# Editing a nanobody against L-dopachrome isomerase

The target was a bacterial L-dopachrome isomerase, possibly a single domain of it. The nanobody's site combined helical surface with neighboring loops.

Target sequence: MPLLTLRTNVPIAEADQIALMAELSHQMASALGKPESYVMVTLEAGRAMMFGGSESPTVLLQLKSLGLGTDQTNGLSELLSALVETNLGIPADRTYIEFSSPERAFWGWNGKTFA

Starting nanobody: QVQLVESGGGVVQPGRSLRLSCAASGFTVSTGGMGWYRQAPGKQRELVASIYRFNPGPNYADSVKGRFTISRDNSKNTMYLQMNSLKPEDTAVYYCAKMVVSPSRGQDFYWGQGTQVTVSS

Computed backbone of the complex, before any changes:
């Protein structure tokens, strides 16, 4: 039930975007202890972005997952920042990550909710 | 059994060039972030140049921009550092590194054993 959204100003060729999404999907399933069949990754590369008044490489990550606890987010922040830095060269201090845990009734799939 | 073996270091005069090689085994050089780091005696290891799987532009330390070029040759599974216009302050042990992600530590590295570069007249 995880959704990872990645938005960056780094230009990424289309074939490489597919490879990056596949790696992120595997990593999120492992890190969250969830079946990869429920993991969705979306990626927006080459977007107009500014952070701290600079167009230097930057990224916004959003991780939405049912049952995500506040005790997990610091470790996930380290993992996601490392994944972005090692794969894209974006420094951790130019990486924002938004975490959220939706109520089960507000997360729909297969014509139903997870309630 | 990731292994990285550096070669191409040596003693050269200022203004000359060297090309360092990093032969990789146990992984494909195109599949992740890699870099060259250097350590002068009594100093911390510092980034010289890095290249990433999904970003076409390599990153360089300011002190080497315009003089050094990082590249990869996938057919030889080897990363290179072309070092032109060498200066005495480039004297250091140069290390090849593969970037990895560890769940317990975030970013981590596999290191080569290093190759000495000495620039002196």

All structures and binding effects were computed, not measured, and may be mistaken. Residues are numbered sequentially along each chain, rather than by an antibody scheme.

In the starting model, the binder's CDR2 residues Y52, R53 and F54 spanned the target helix containing D16 and the target stretch N87 to G89. Binder G33 in CDR1 and M99, V101 and Q107 in CDR3 gathered around target T86. Each mutant was made from, and compared with, the best design so far, called the template.

## V101Y/Q107H

In CDR3, V101 had packed against target A82, L83 and T86, and Q107 against T86. The mutant was predicted to bind worse and was set aside. Neither new residue could be placed reliably. Tyrosine may have been too bulky for the valine's spot, though histidine could also have been responsible.

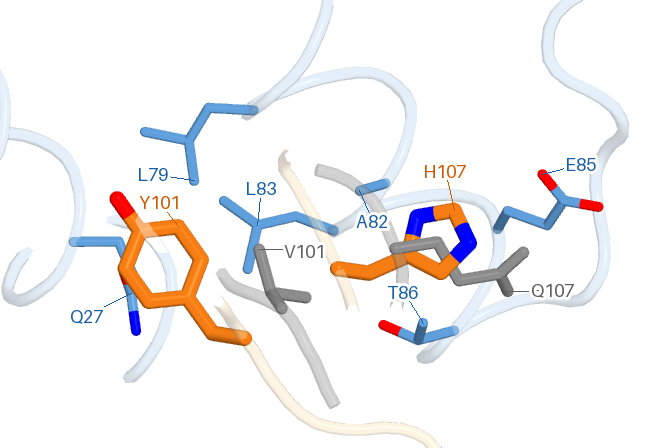
V101Y/Q107H laid onto the template's pose near target A82, L83 and T86, with old side chains gray, new ones orange and target residues blue. Only one of the repeated predictions is pictured each time, with dashes for its possible hydrogen bonds; a bond that most other predictions lack is treated as absent in the text.

## R53S/F54M

Binder R53 had formed a salt bridge with target E23, while F54 lay against D16, A19, L20 and N87 and shared a backbone hydrogen bond with N87. The predicted effect was negative. The binding geometry was uncertain, but losing both a charge pair and a broad aromatic surface was a plausible cost.

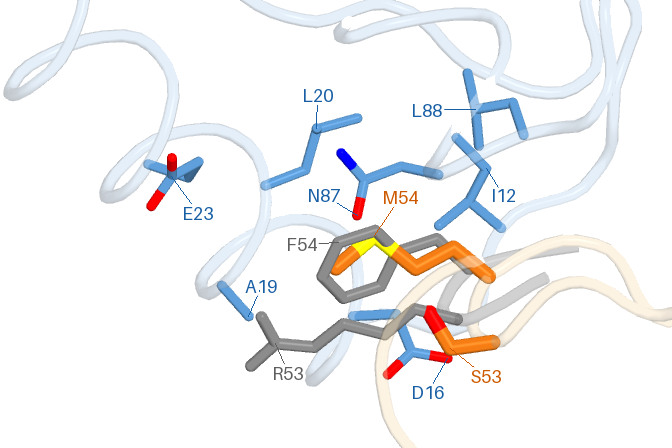
R53S/F54M beside target D16, L20, E23 and N87.

## Y52R/N55M

In CDR2, Y52 had rested on target L88 and G89, whereas N55 only grazed V10, N87 and L88. The calculation disfavored the pair and gave no dependable pose. A flexible, charged arginine may have been a poor substitute for a ring lying against leucine.

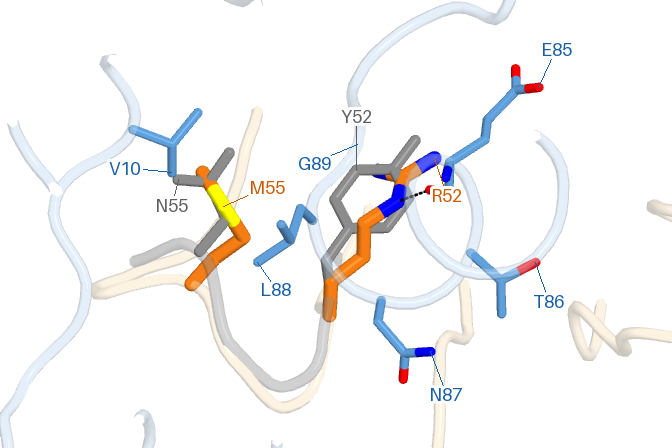
Y52R/N55M with target V10, N87, L88 and G89.

## F54S/P56M

These edits replaced the binder's F54 ring, seated among target D16, A19, L20 and N87, and P56, which brushed target P11. Predicted binding was worse, and the new contacts remained unresolved. Serine probably could not fill the ring's space, and removing proline may have loosened the loop.

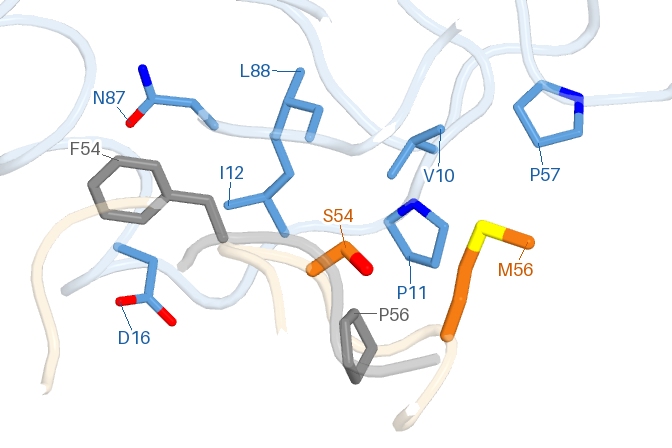
F54S/P56M near target P11, D16 and N87.

## G33R/F54M

Binder G33 had shared a backbone hydrogen bond with target T86, next to where F54 met N87. The predicted effect was strongly negative, so the starting design remained the template. No trustworthy pose emerged. F54M had fared less badly alongside R53S, hinting that arginine crowded position 33.

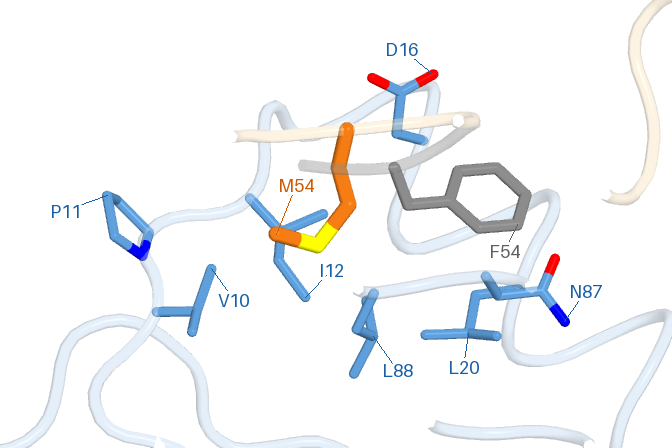
F54M among target D16, L20 and N87.

## G33S/S102G

Binder G33 had met target T86 through its backbone, while S102 in CDR3 had no persistent contact. This mutant was predicted to bind far better and became the template.

S33 hydrogen-bonded to the T86 backbone, and G102 still lacked a steady partner. Elsewhere, binder R105 gained packing against target G75 and L79 and a hydrogen bond to the G75 backbone. A small polar serine may have suited the exposed backbone at T86, and glycine may have let CDR3 bend toward the helix. Their contributions could not be separated.

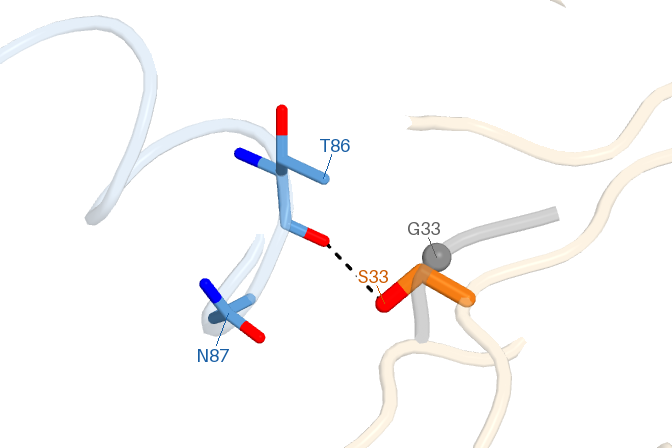
G33S next to target T86 and N87.

## S33L/Y52H

Binder S33 had bonded to the target's T86 backbone, and Y52 had covered L88 and G89. The mutant was heavily disfavored by the calculation and could not be positioned with confidence. Leucine may have crowded a polar spot, while histidine offered a smaller, more polar ring for packing.

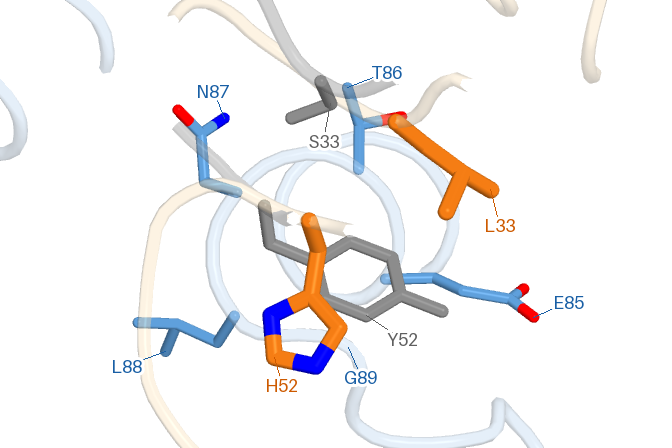
S33L/Y52H along target E85 to G89.

## V101L/R105I

In CDR3, V101 had contacted target A82, L83 and T86, and R105 had reached G75 and L79. The predicted effect was negative.

L101 packed against L79, A82 and L83 but left T86. I105 touched E78 and L79 without bonding to G75, and binder Q107 lost its packing on E85. The new nonpolar contacts apparently did not repay these losses.

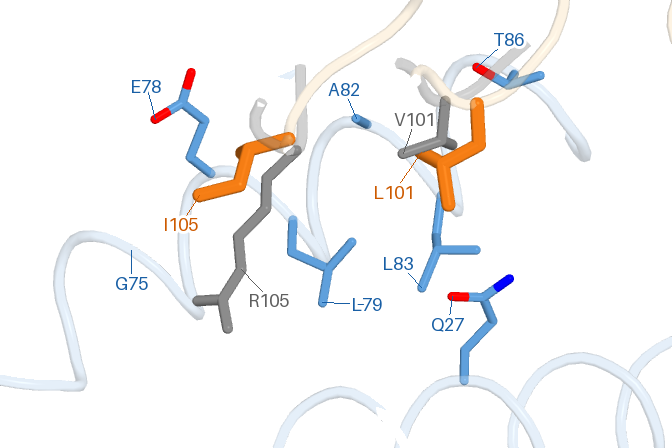
V101L/R105I facing target G75, E78, L79, A82, L83 and T86.

## V100S/Q107L

Binder V100 had only skimmed target T86, whereas Q107 hydrogen-bonded to it and leaned on E85. The mutant was predicted to bind worse.

S100 stayed marginal, and L107 kept the E85 contact without the hydrogen bond. Binder R105 also lost hold of G75. These polar losses probably outweighed the return of the salt bridge from binder R53 to target E23, which had faded in this template.

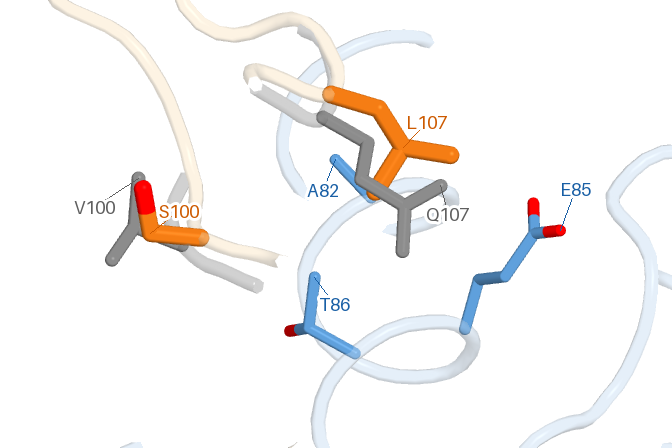
V100S/Q107L near target A82, E85 and T86.

## Y52F/R53N

Binder Y52 had packed against target L88 and G89, with R53 only lightly touching D16, E23 and N87. The calculation strongly disfavored these edits.

F52 retained the packing, N53 grazed D16 and N87, and binder P56 settled onto P11. The contacts did not explain so large a drop, although the missing hydroxyl or positive charge might have mattered.

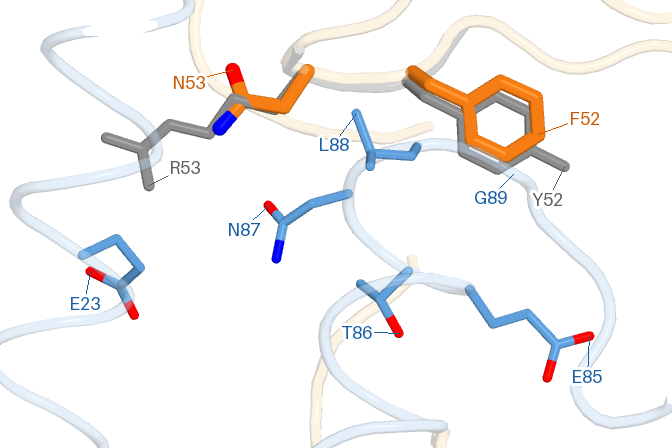
Y52F/R53N with target E23, N87, L88 and G89.

## Y52L/N55W

Both original binder residues had touched target L88: Y52 also covered G89, while N55 packed against V10 and bonded to the L88 backbone. Predicted binding was far worse.

L52 made only glancing contacts from E85 to G89. W55 lay against V10, P57 and L88 without the hydrogen bond, and binder F54 gained contact with L88. The added hydrophobic packing seemingly could not replace the tyrosine's fit and the lost bond.

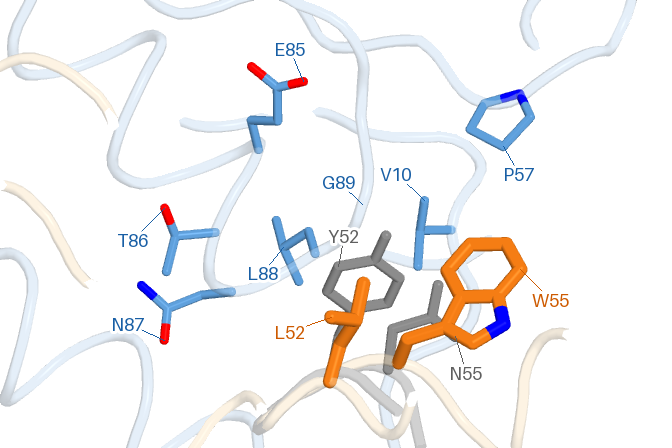
Y52L/N55W beside target V10, P57, L88 and G89.

## S33N/M99T

Binder S33 had bonded to the backbone of target T86, a residue that M99 scarcely reached in this template. The predicted effect was negative, leaving G33S/S102G as the template.

N33 kept that bond, packed against T86 and bonded to N87, and T99 also packed against T86. Binder Y52 and P56 gained contacts with N87 and P11, respectively. These gains did not account for the outcome; burying more polar groups may have carried a cost.

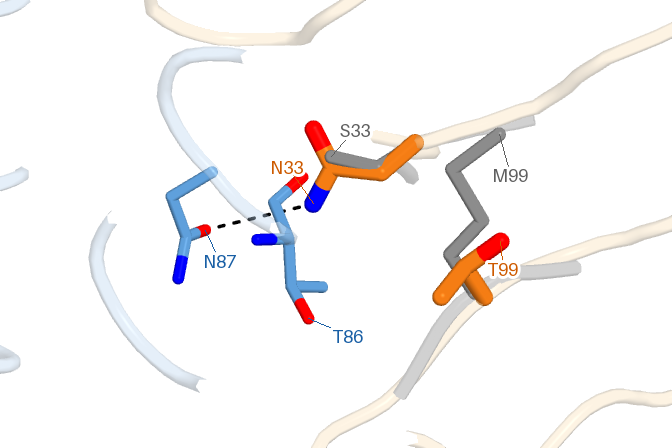
S33N/M99T around target T86 and N87.

## G32S/N55R

G32 in CDR1 had no steady partner, while N55 had packed against target V10 and L88 and bonded to the L88 backbone. The calculation favored the mutant, and both edits were carried forward.

S32 also made no lasting contact. R55 preserved the asparagine's interactions and added a hydrogen bond to the G89 backbone, while binder P56 packed against P11. Arginine's long stem and hydrogen-bonding tip plausibly suited this mixed surface, though an indirect effect of S32 remained possible.

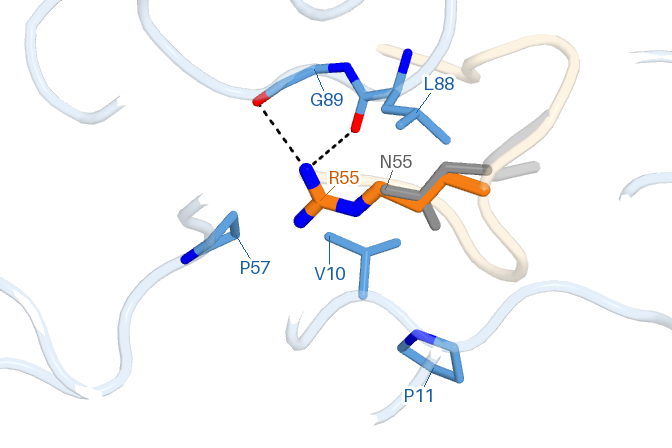
N55R near target V10, P11, L88 and G89.

## P56E/G106R

Binder P56 had rested on target P11, and G106 in CDR3 had brushed E78 and A82. The mutant was predicted to bind better and became the template.

E56 packed along P11, I12 and A13, made a backbone-to-backbone hydrogen bond with P11 and bonded to the A13 backbone. Unlike proline, glutamate has a backbone NH, which may have helped the loops pair. R106 merely grazed A82, but its charge might have complemented the acidic helix nearby.

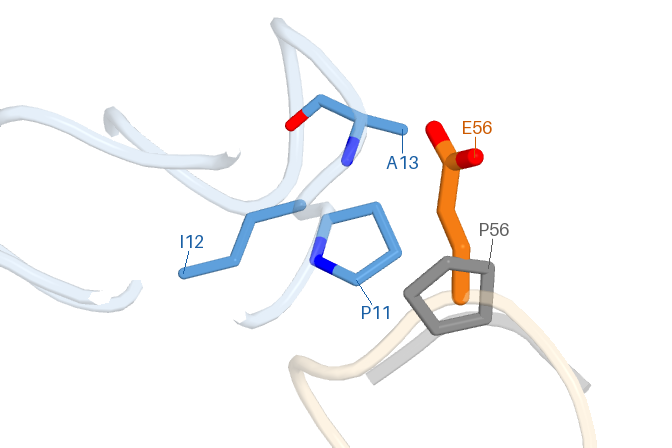
P56E alongside target P11, I12 and A13.

## Y52L/Q107K

Binder Y52 had lain on target L88 and G89, and Q107 on E85. The predicted effect was large and negative, so the template was kept.

L52 packed against N87 and L88 but left G89. K107 touched E85 without forming a salt bridge, and binder V101 lost contact with T86. Both mutants containing Y52L had fallen sharply, casting suspicion on that edit without isolating it.

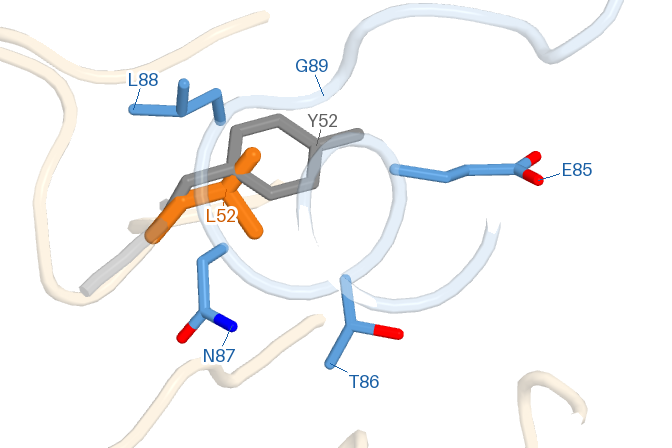
Y52L near target N87, L88 and G89.

## F54N/R55K

Binder F54 had packed against target D16, A19, L20 and N87, while R55 touched V10 and L88 and bonded to the L88 backbone. The pair was strongly disfavored by the calculation.

N54 kept the backbone bond with N87 and bonded to the D16 backbone, but packed only against L20. K55 kept its packing and lost its hydrogen bond. Reduced nonpolar coverage and the loss of arginine's guanidinium group were both likely costs.

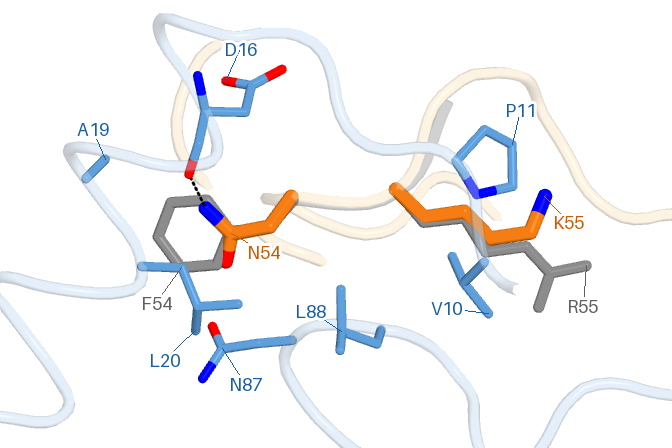
F54N/R55K among target V10, D16, L20, N87 and L88.

## The final design

The best design combined G32S/G33S/N55R/P56E/S102G/G106R. It was predicted to bind far better than the start, with a confidently modelled interface.

Final sequence: QVQLVESGGGVVQPGRSLRLSCAASGFTVSTSSMGWYRQAPGKQRELVASIYRFREGPNYADSVKGRFTISRDNSKNTMYLQMNSLKPEDTAVYYCAKMVVGPSRRQDFYWGQGTQVTVSS

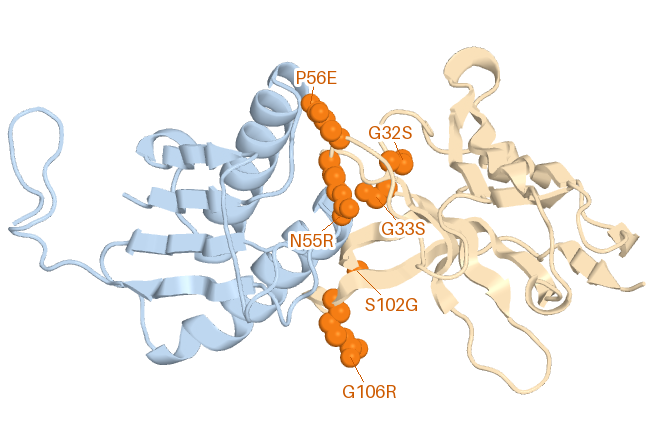
The final complex, with the target pale blue, the binder pale orange and side chains that differ from the start as orange spheres.

## What this target wants from a binder

Because edits came in pairs, preferences at single positions are inferences. In the binder's CDR2, the predictions favored tyrosine at 52 over target L88 and G89, and phenylalanine at 54 against D16, A19, L20 and N87. They also favored residues that combined packing with bonds to the target's backbone: arginine at 55 by V10 and L88, and glutamate at 56 along P11 to A13.

Along the target helix from G75 to N87, the predictions favored a small polar serine at binder position 33, a compact valine at 101, an arginine at 105 reaching the G75 backbone, and glutamine at 107 against E85, perhaps helped by a flexible glycine at 102. They disfavored mutants that put larger side chains at 33 or 101, replaced the aromatic residues at 52 or 54, or traded hydrogen-bonding groups at 55, 105 or 107 for hydrophobic bulk.